The SMI1/KNR4 family protein from Paenibacillus presents a binder with a problem of mixed chemistry. The site is rich in aspartate and glutamate, whose charges are costly to take out of water unless they find partners. Among them lie a glycine-rich loop, which offers mostly backbone, and a helical patch bearing aromatic rings. A minibinder of 66 residues has to accommodate all of these at once.

The target sequence is: MLKEYEVPETLQRLFQIDEQLKTKYGESFEFLGASLCFEEEGYDCTPDEAIVFLWTGADGDHFAFLTDGVTVDSLEDAPILFIQPMDFDDPYKPVARNLKEFLALYVQLKELYLFEWLPSYKTEEEFVQHYKDNFEDGILENEEEQKSVISAIEQHIQLPEIVGVFAYIQELKELFQQRLQDLQEKYVLD

The starting binder is: MPFFRFFFRNDEGSLDEALAFLEEQYEEMLAELDDEREQRRLERLYKRTARNVPLRFAQRQARRAR

Backbone model:
């Protein structure tokens, strides 16, 4: 059965940042554009060994810590998975090796919705062009809110450096390919 | 948890129908809110989702053409 996990320190800091933004502005800017949580329950496709920490608010899409239930001692070290219940053929997307690296990617990309697309790019040129064509305008529209969230993250959490986003995701896909296929066979029928 | 339920696996659905359904849900939810902060939060979610729907629709078409 699954080990009971404590809320990791980085996630505790994210909850504190969200509360500070709510108190200061009279409105939470929705950390990373979504709702923070710490929940073991999700959709039928949500693995039993997953712990949900972020909901996007659309179609049940969520981010989760992926544990093996035995060897992961701290969720600070757990990989991050994006789960899309309505993408029946491909519900699982690898996101990051851990929560701090997820945050480092977000700070560079500035859009949570991009994470579902990152594994799908075949070349770096495709990534750059797709980002420019489809995400930059929306990012500029929300620039003030995004700056406030990103500044709060950078002030309170020491983030690792991610040198190349496309290269990072290609390595991540290879690292988790078999594990994600095993999850799909176990939790996703037909 | 999820606020919008809009993406359907419907082979007969069009992009225009998906966007119309999303807008209908947004308008229904907005009509139930009195708090200006919650209204702005909903509007941001709606706009982000509306931008992403065409991309998901295009991806579905590309998968079928494979």

All structures here are computed, and each effect on binding is a judgment drawn from the modelled interface, with nothing measured in the laboratory.

The starting design, the first baseline, lays its N-terminal loop along target residues Gly57 to Gly60. Its second helix crosses the target's Tyr113, Trp117 and Phe135 and extends basic side chains toward the surrounding acids.

The first candidate has tryptophan in place of Arg48 and phenylalanine in place of Leu55, both in the binder's second helix. The predicted loss is large. In the baseline, Arg48 forms a salt bridge with the target's Glu111 and rests on Tyr113, while Leu55 sits against Trp117, Asn134 and Phe135. The candidate cannot be placed reliably on the target, so its contacts are unknown. Lost charge, added bulk or both could be responsible.

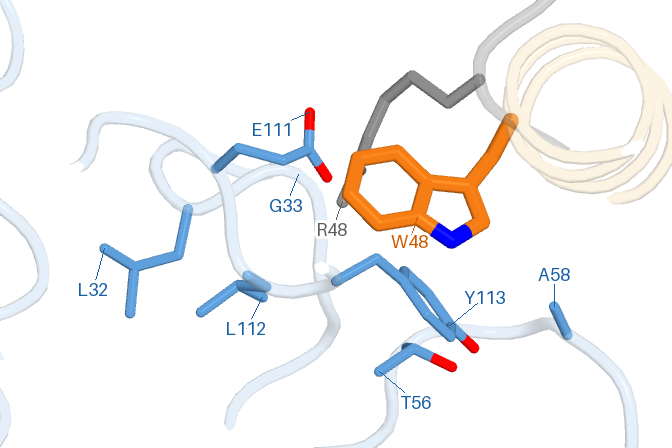
Tryptophan (orange) in place of binder Arg48 (gray), with target residues including Leu32, Glu111 and Tyr113 in blue. Dashes in these pictures mark polar contacts in a single prediction; some don't hold up in repeat predictions, and the text doesn't count them.

Leucine in place of Arg48, made alone, gives a predicted loss. Leucine keeps the contact with the target's Tyr113 but cannot pair with Glu111, and a new salt bridge from binder Arg44 to target Glu145 does not make up the difference. Nonpolar contact alone appears insufficient at this position.

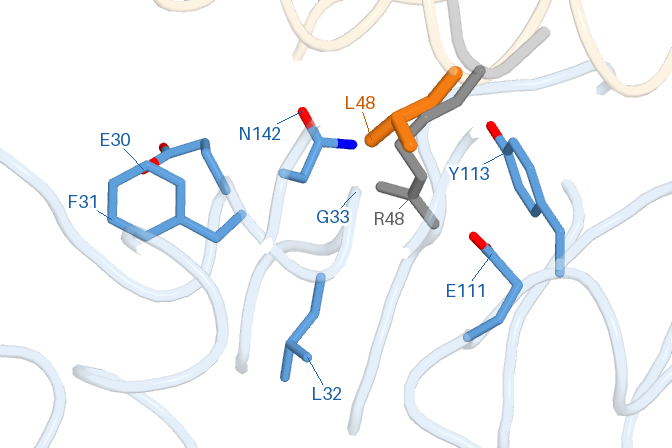
Leucine in place of binder Arg48, with target Leu32, Glu111 and Tyr113.

With asparagine in place of Arg5, in the binder's N-terminal loop, the result is a predicted gain. The arginine only grazes the target's Asp59, whereas asparagine lies against Gly57 and Ala58 and hydrogen-bonds to the backbone of Ala58, Asp59 and Gly60. Binder Phe8 also comes to rest on Ala58. In this pose, a short amide seems well matched to the exposed peptide groups. The candidate becomes the baseline.

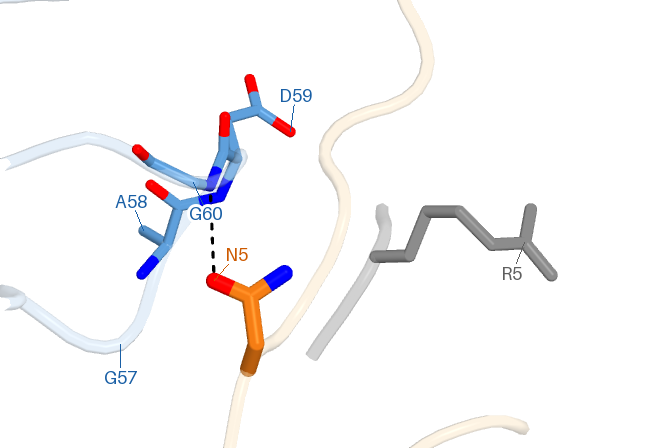
Asparagine in place of binder Arg5 beside target Gly57 to Gly60, with the old binder laid onto the new pose.

The next candidate carries histidine in place of Met1, arginine in place of Asn5, tryptophan in place of Asn10 and histidine in place of Arg41. Together they bring a predicted loss. His1 gives up methionine's contact with target Glu27, and Arg5 trades the asparagine's network for a backbone hydrogen bond to Gly57. Trp10 gains a hydrogen bond to target Asp59 and leans on Met86. In the helix, His41 leaves the arginine's partners, Glu27 and Ser35, for the backbone of target Glu30 and Phe31. Removing Asn5 is a plausible cause, although the other replacements may contribute.

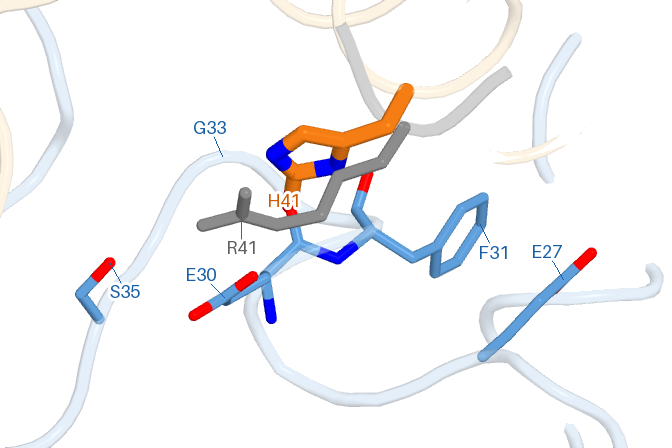
Histidine in place of binder Arg41, with target Glu27, Glu30, Phe31 and Ser35.

Arginine in place of Gln59, late in the second helix, leaves predicted binding essentially unchanged. Both side chains lie on the target's Trp117, and arginine adds salt bridges to Asp87 and Glu116. It also approaches the target's positive Lys93, while binder Phe3 and Phe7 lose contacts. These effects may cancel, and the baseline keeps its glutamine.

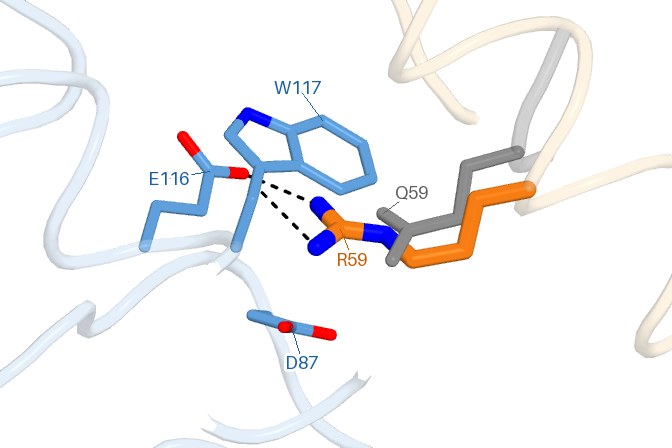
Arginine in place of binder Gln59, with target Asp87, Glu116 and Trp117.

Another candidate combines phenylalanine in place of Pro2, histidine in place of Leu45, leucine in place of Asn52 and arginine in place of Gln59. A predicted gain follows. His45, in the second helix, preserves leucine's contact with target Gly57 and adds a hydrogen bond to its backbone, which a hydrocarbon side chain cannot supply. Leu52 stays on Tyr113 but forgoes hydrogen bonds to Glu116 and Trp117. Arg59 again pairs with Asp87 and Glu116, and Phe2 hardly reaches the target.

The pose also shifts. Binder Phe3 moves from target Ser35 to Gly57, Phe4 pairs its backbone with those of Gly57 and Asp59, and Asn5 loses much of its hold. No single replacement can take the credit, and the whole set enters the baseline.

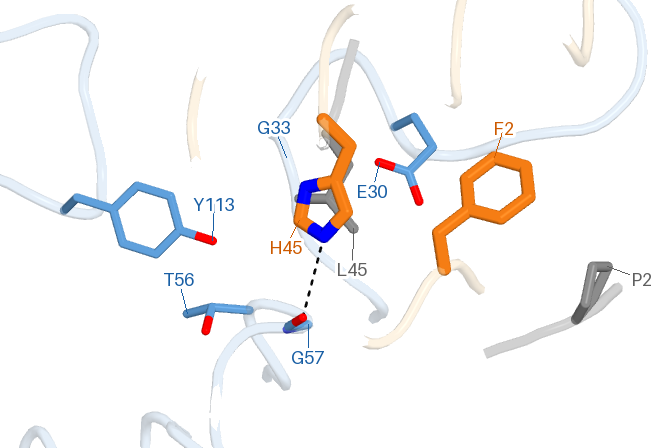
Histidine in place of binder Leu45 and phenylalanine in place of Pro2, with target Glu30, Gly57 and Tyr113.

Proline in place of Phe6, in the binder's loop, makes no appreciable predicted difference. Phe6 lies against target Ala58 and Asp59 and bonds to Asp59 through its backbone. Proline, which has no amide hydrogen to donate, merely brushes Met86. Binder Phe4 loses its backbone bonds, but Phe2 settles onto target Gly57 to Asp59, suggesting that the loop compensates by rearranging. The baseline stands.

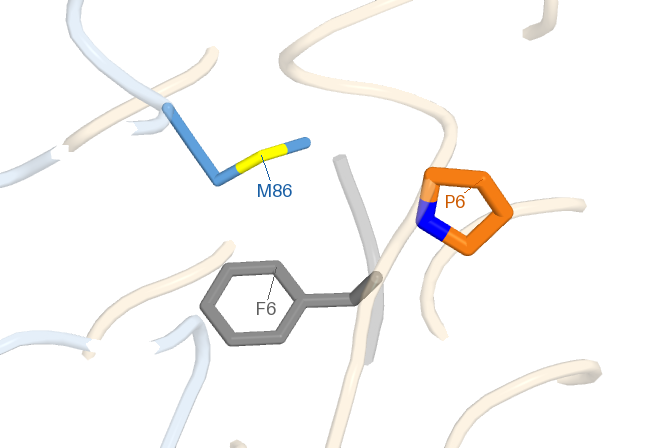
Proline in place of binder Phe6 near target Met86, with the old binder laid onto the new pose.

Threonine in place of Phe3, together with lysine in place of Arg63, is predicted to be neutral and is not kept. The smaller Thr3 loses most of the ring's contact with target Gly57 and Gly60. Near the end of the helix, Lys63 retains the salt bridge to Asp87, dropping both the bridge to Asp90 and the close approach to Lys93. Either basic residue seems adequate there.

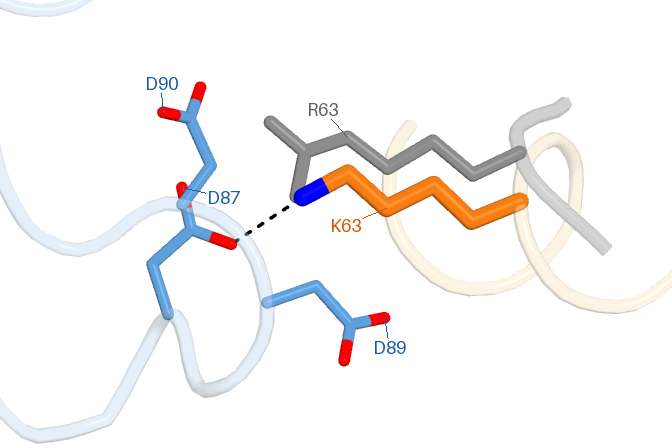
Lysine in place of binder Arg63, with target Asp87, Asp89 and Asp90.

Isoleucine in place of Arg37 and phenylalanine in place of Leu55, both in the second helix, produce a large predicted loss. In the baseline, Arg37 bonds to the backbone of target Tyr25 and touches Gly26, while Leu55 occupies the patch around Trp117 and Phe135. No dependable arrangement emerges for the candidate. Suspicion falls on Phe55, shared with the first candidate, though it is not isolated.

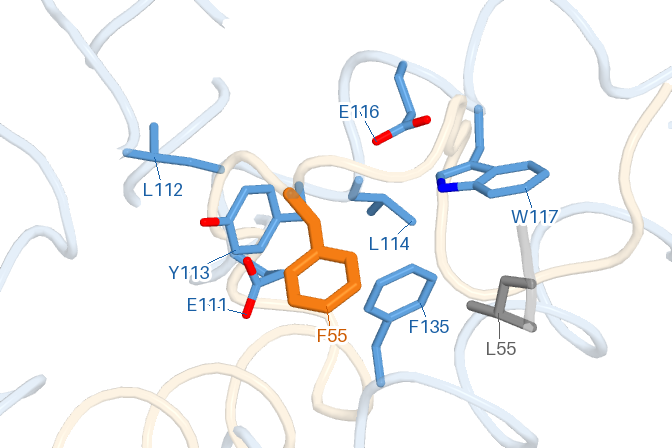
Phenylalanine in place of binder Leu55, laid onto the earlier design's pose, with target Tyr113, Trp117 and Phe135.

A further candidate puts isoleucine in place of Phe3, methionine in place of both Phe6 and Phe8, and phenylalanine in place of Leu55. It suffers a large predicted loss. Ile3 scarcely meets target Gly57, Met6 keeps the backbone bond to Asp59, and Met8 loses the contact with Met86. Phe55 touches the same Trp117, Asn134 and Phe135 as leucine, so its contacts do not explain the result. A rigid ring may fit there less well, and the thinner loop contacts may also matter.

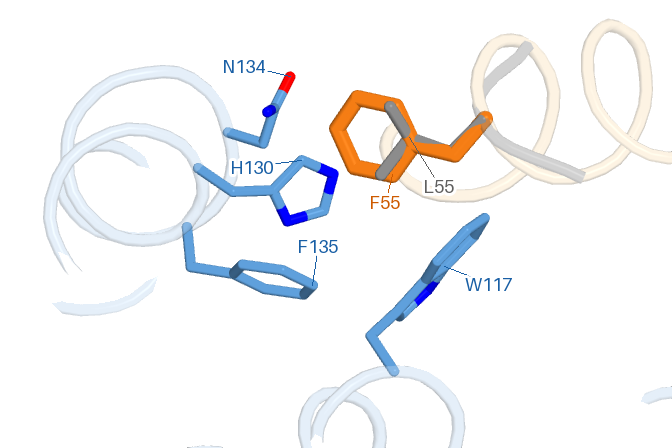
Phenylalanine in place of binder Leu55, with target Trp117, His130, Asn134 and Phe135.

For leucine in place of Arg37 with serine in place of Leu55, the prediction is a large loss. The binder's position becomes too uncertain to assign contacts. Serine is probably too small and polar to cover the aromatic patch as leucine does, but removing Arg37 from beside target Tyr25 and Gly26 could also be costly.

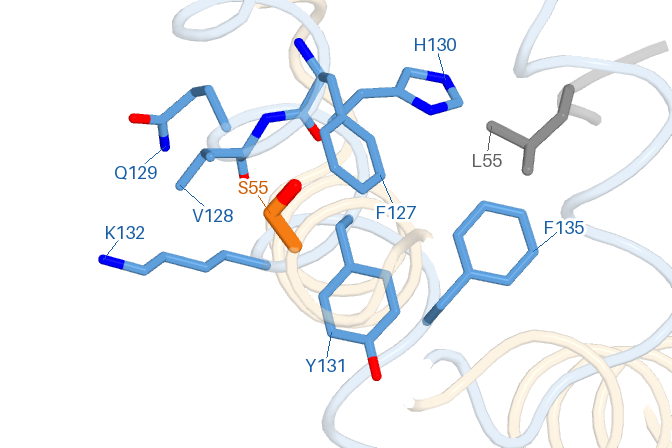
Serine in place of binder Leu55, laid onto the earlier design's pose, with target His130, Tyr131 and Phe135.

Asparagine in place of Phe7, in the binder's loop, comes out level with the baseline in predicted binding. The ring's contact with target Met86 gives way to a glancing approach to Asp59, so that contact apparently contributes little. Phe7 stays.

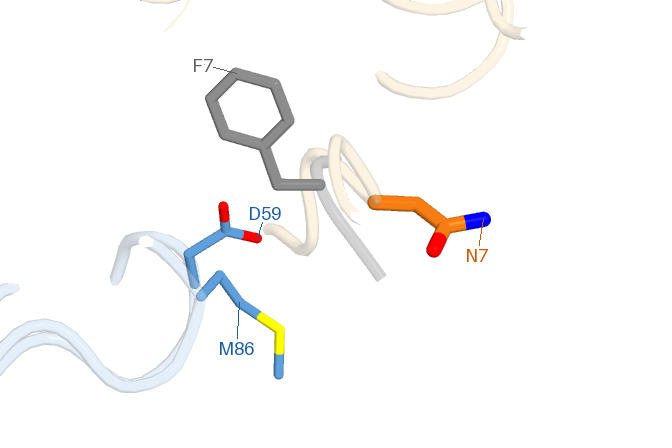
Asparagine in place of binder Phe7, with target Asp59 and Met86.

Serine in place of Asn5 and glutamate in place of Arg41 yield neither a predicted gain nor a loss. In the current pose, asparagine and serine alike only skim target Asp59. Glu41 lies against Ser28 and Phe29, where arginine bonds to Ser28 and touches Glu30. Salt bridges from binder Arg48 to Glu111 and Arg63 to Asp90 also disappear. The contacts do not explain this tolerance, which cautions against attributing the value of Arg48 wholly to its salt bridge. Neither replacement is kept.

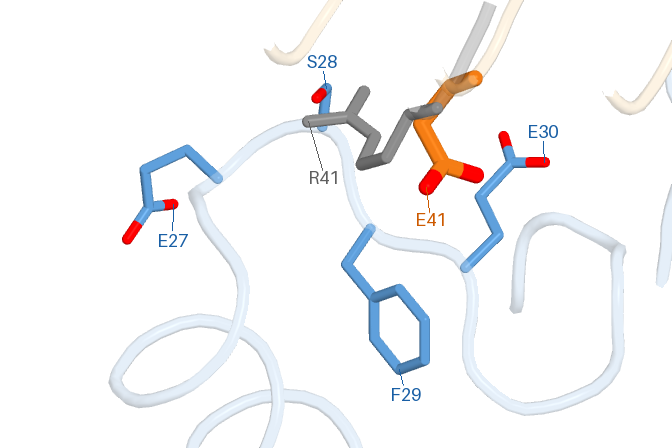
Glutamate in place of binder Arg41, with target Glu27, Ser28, Phe29 and Glu30.

Arginine in place of Asn5, paired with threonine in place of Phe6, gives a predicted gain. Position 5 remains at the margin of target Asp59. Thr6 loses the contact with Ala58 but keeps the backbone bond to Asp59 and adds one from its side chain. A hydroxyl and a neighbouring amide are well spaced to share a carboxylate, which may explain the gain, although threonine is not tested alone. Both replacements pass into the baseline.

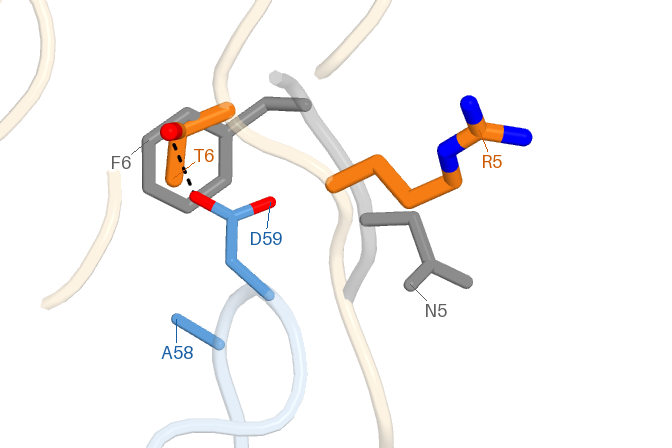
Threonine in place of binder Phe6 and arginine in place of Asn5, with target Ala58 and Asp59.

On its own, threonine in place of Phe3 has no clear predicted effect. Contact with target Gly57 and Gly60 again dwindles to a light touch on Gly57, implying that the ring is dispensable. The baseline is retained.

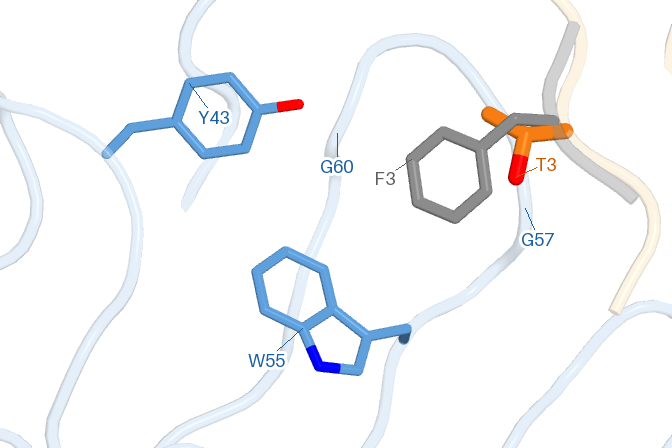
Threonine in place of binder Phe3, with target Tyr43, Trp55, Gly57 and Gly60.

Threonine in place of Phe3 is then joined by leucine in place of Thr6, aspartate in place of Asn10 and lysine in place of Arg63. The outcome is a large predicted loss. Thr3 leaves the target, position 10 has no lasting contact in either form, and Lys63 keeps target Asp87. Leu6, lacking a hydroxyl, takes up the backbone pairing with Gly57 and Asp59 that Phe4 makes in the baseline. Binder Phe8 moves onto Asp59, and Met1 loses target Ser35 and Trp55. The loop appears to slip in register, perhaps for want of Thr6, though added negative charge near an acidic target may also count.

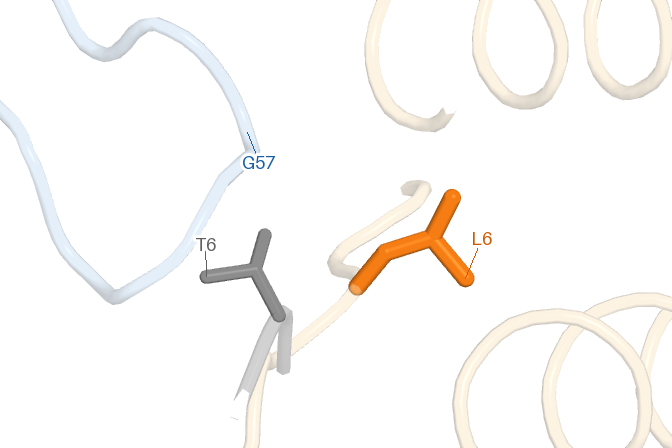
Leucine in place of binder Thr6 near target Gly57, with the old binder laid onto the new pose.

The best design overall is the candidate that introduces Thr6, a large predicted gain over the start. It carries Phe2, Thr6, His45, Leu52 and Arg59, with position 5 back at its original arginine.

Its sequence is: MFFFRTFFRNDEGSLDEALAFLEEQYEEMLAELDDEREQRRLERHYKRTARLVPLRFARRQARRAR

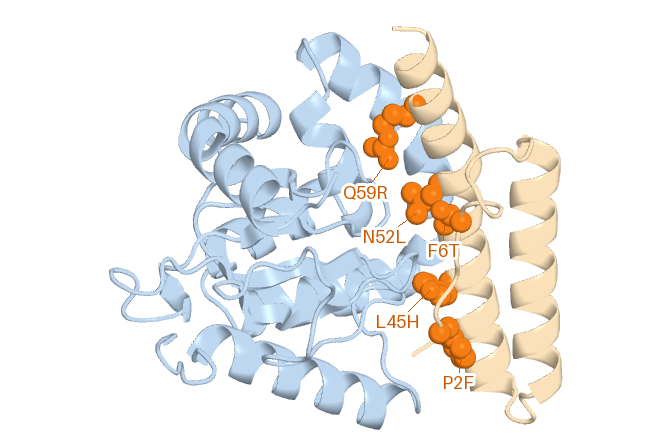
The final complex, with the target pale blue, the binder pale orange and side chains that differ from the start as orange spheres.

The predictions favor a binder that meets the target's Gly57 to Asp59 stretch with hydrogen bonds: from the backbone at position 4, a small hydroxyl side chain at 6 and a polar ring at 45. They favor leucine at 52 against target Tyr113 and at 55 against Trp117 and Phe135. Around these, basic side chains answer the target's acids, with Arg48 at Glu111, Lys47 and Arg51 at Glu141, Arg56 at Asp59, Asp61 and Glu116, Arg59 at Asp87 and Glu116, and arginine or lysine at 63 facing Asp87. Several of these preferences rest on grouped replacements or on modelled contacts alone. Binder positions 3, 7 and 41 appear more forgiving. The predictions disfavor a nonpolar residue at 48, loop replacements that combine the loss of Thr6 with a slipped register, and phenylalanine or serine at 55, which accompany a large predicted loss in every combination tried.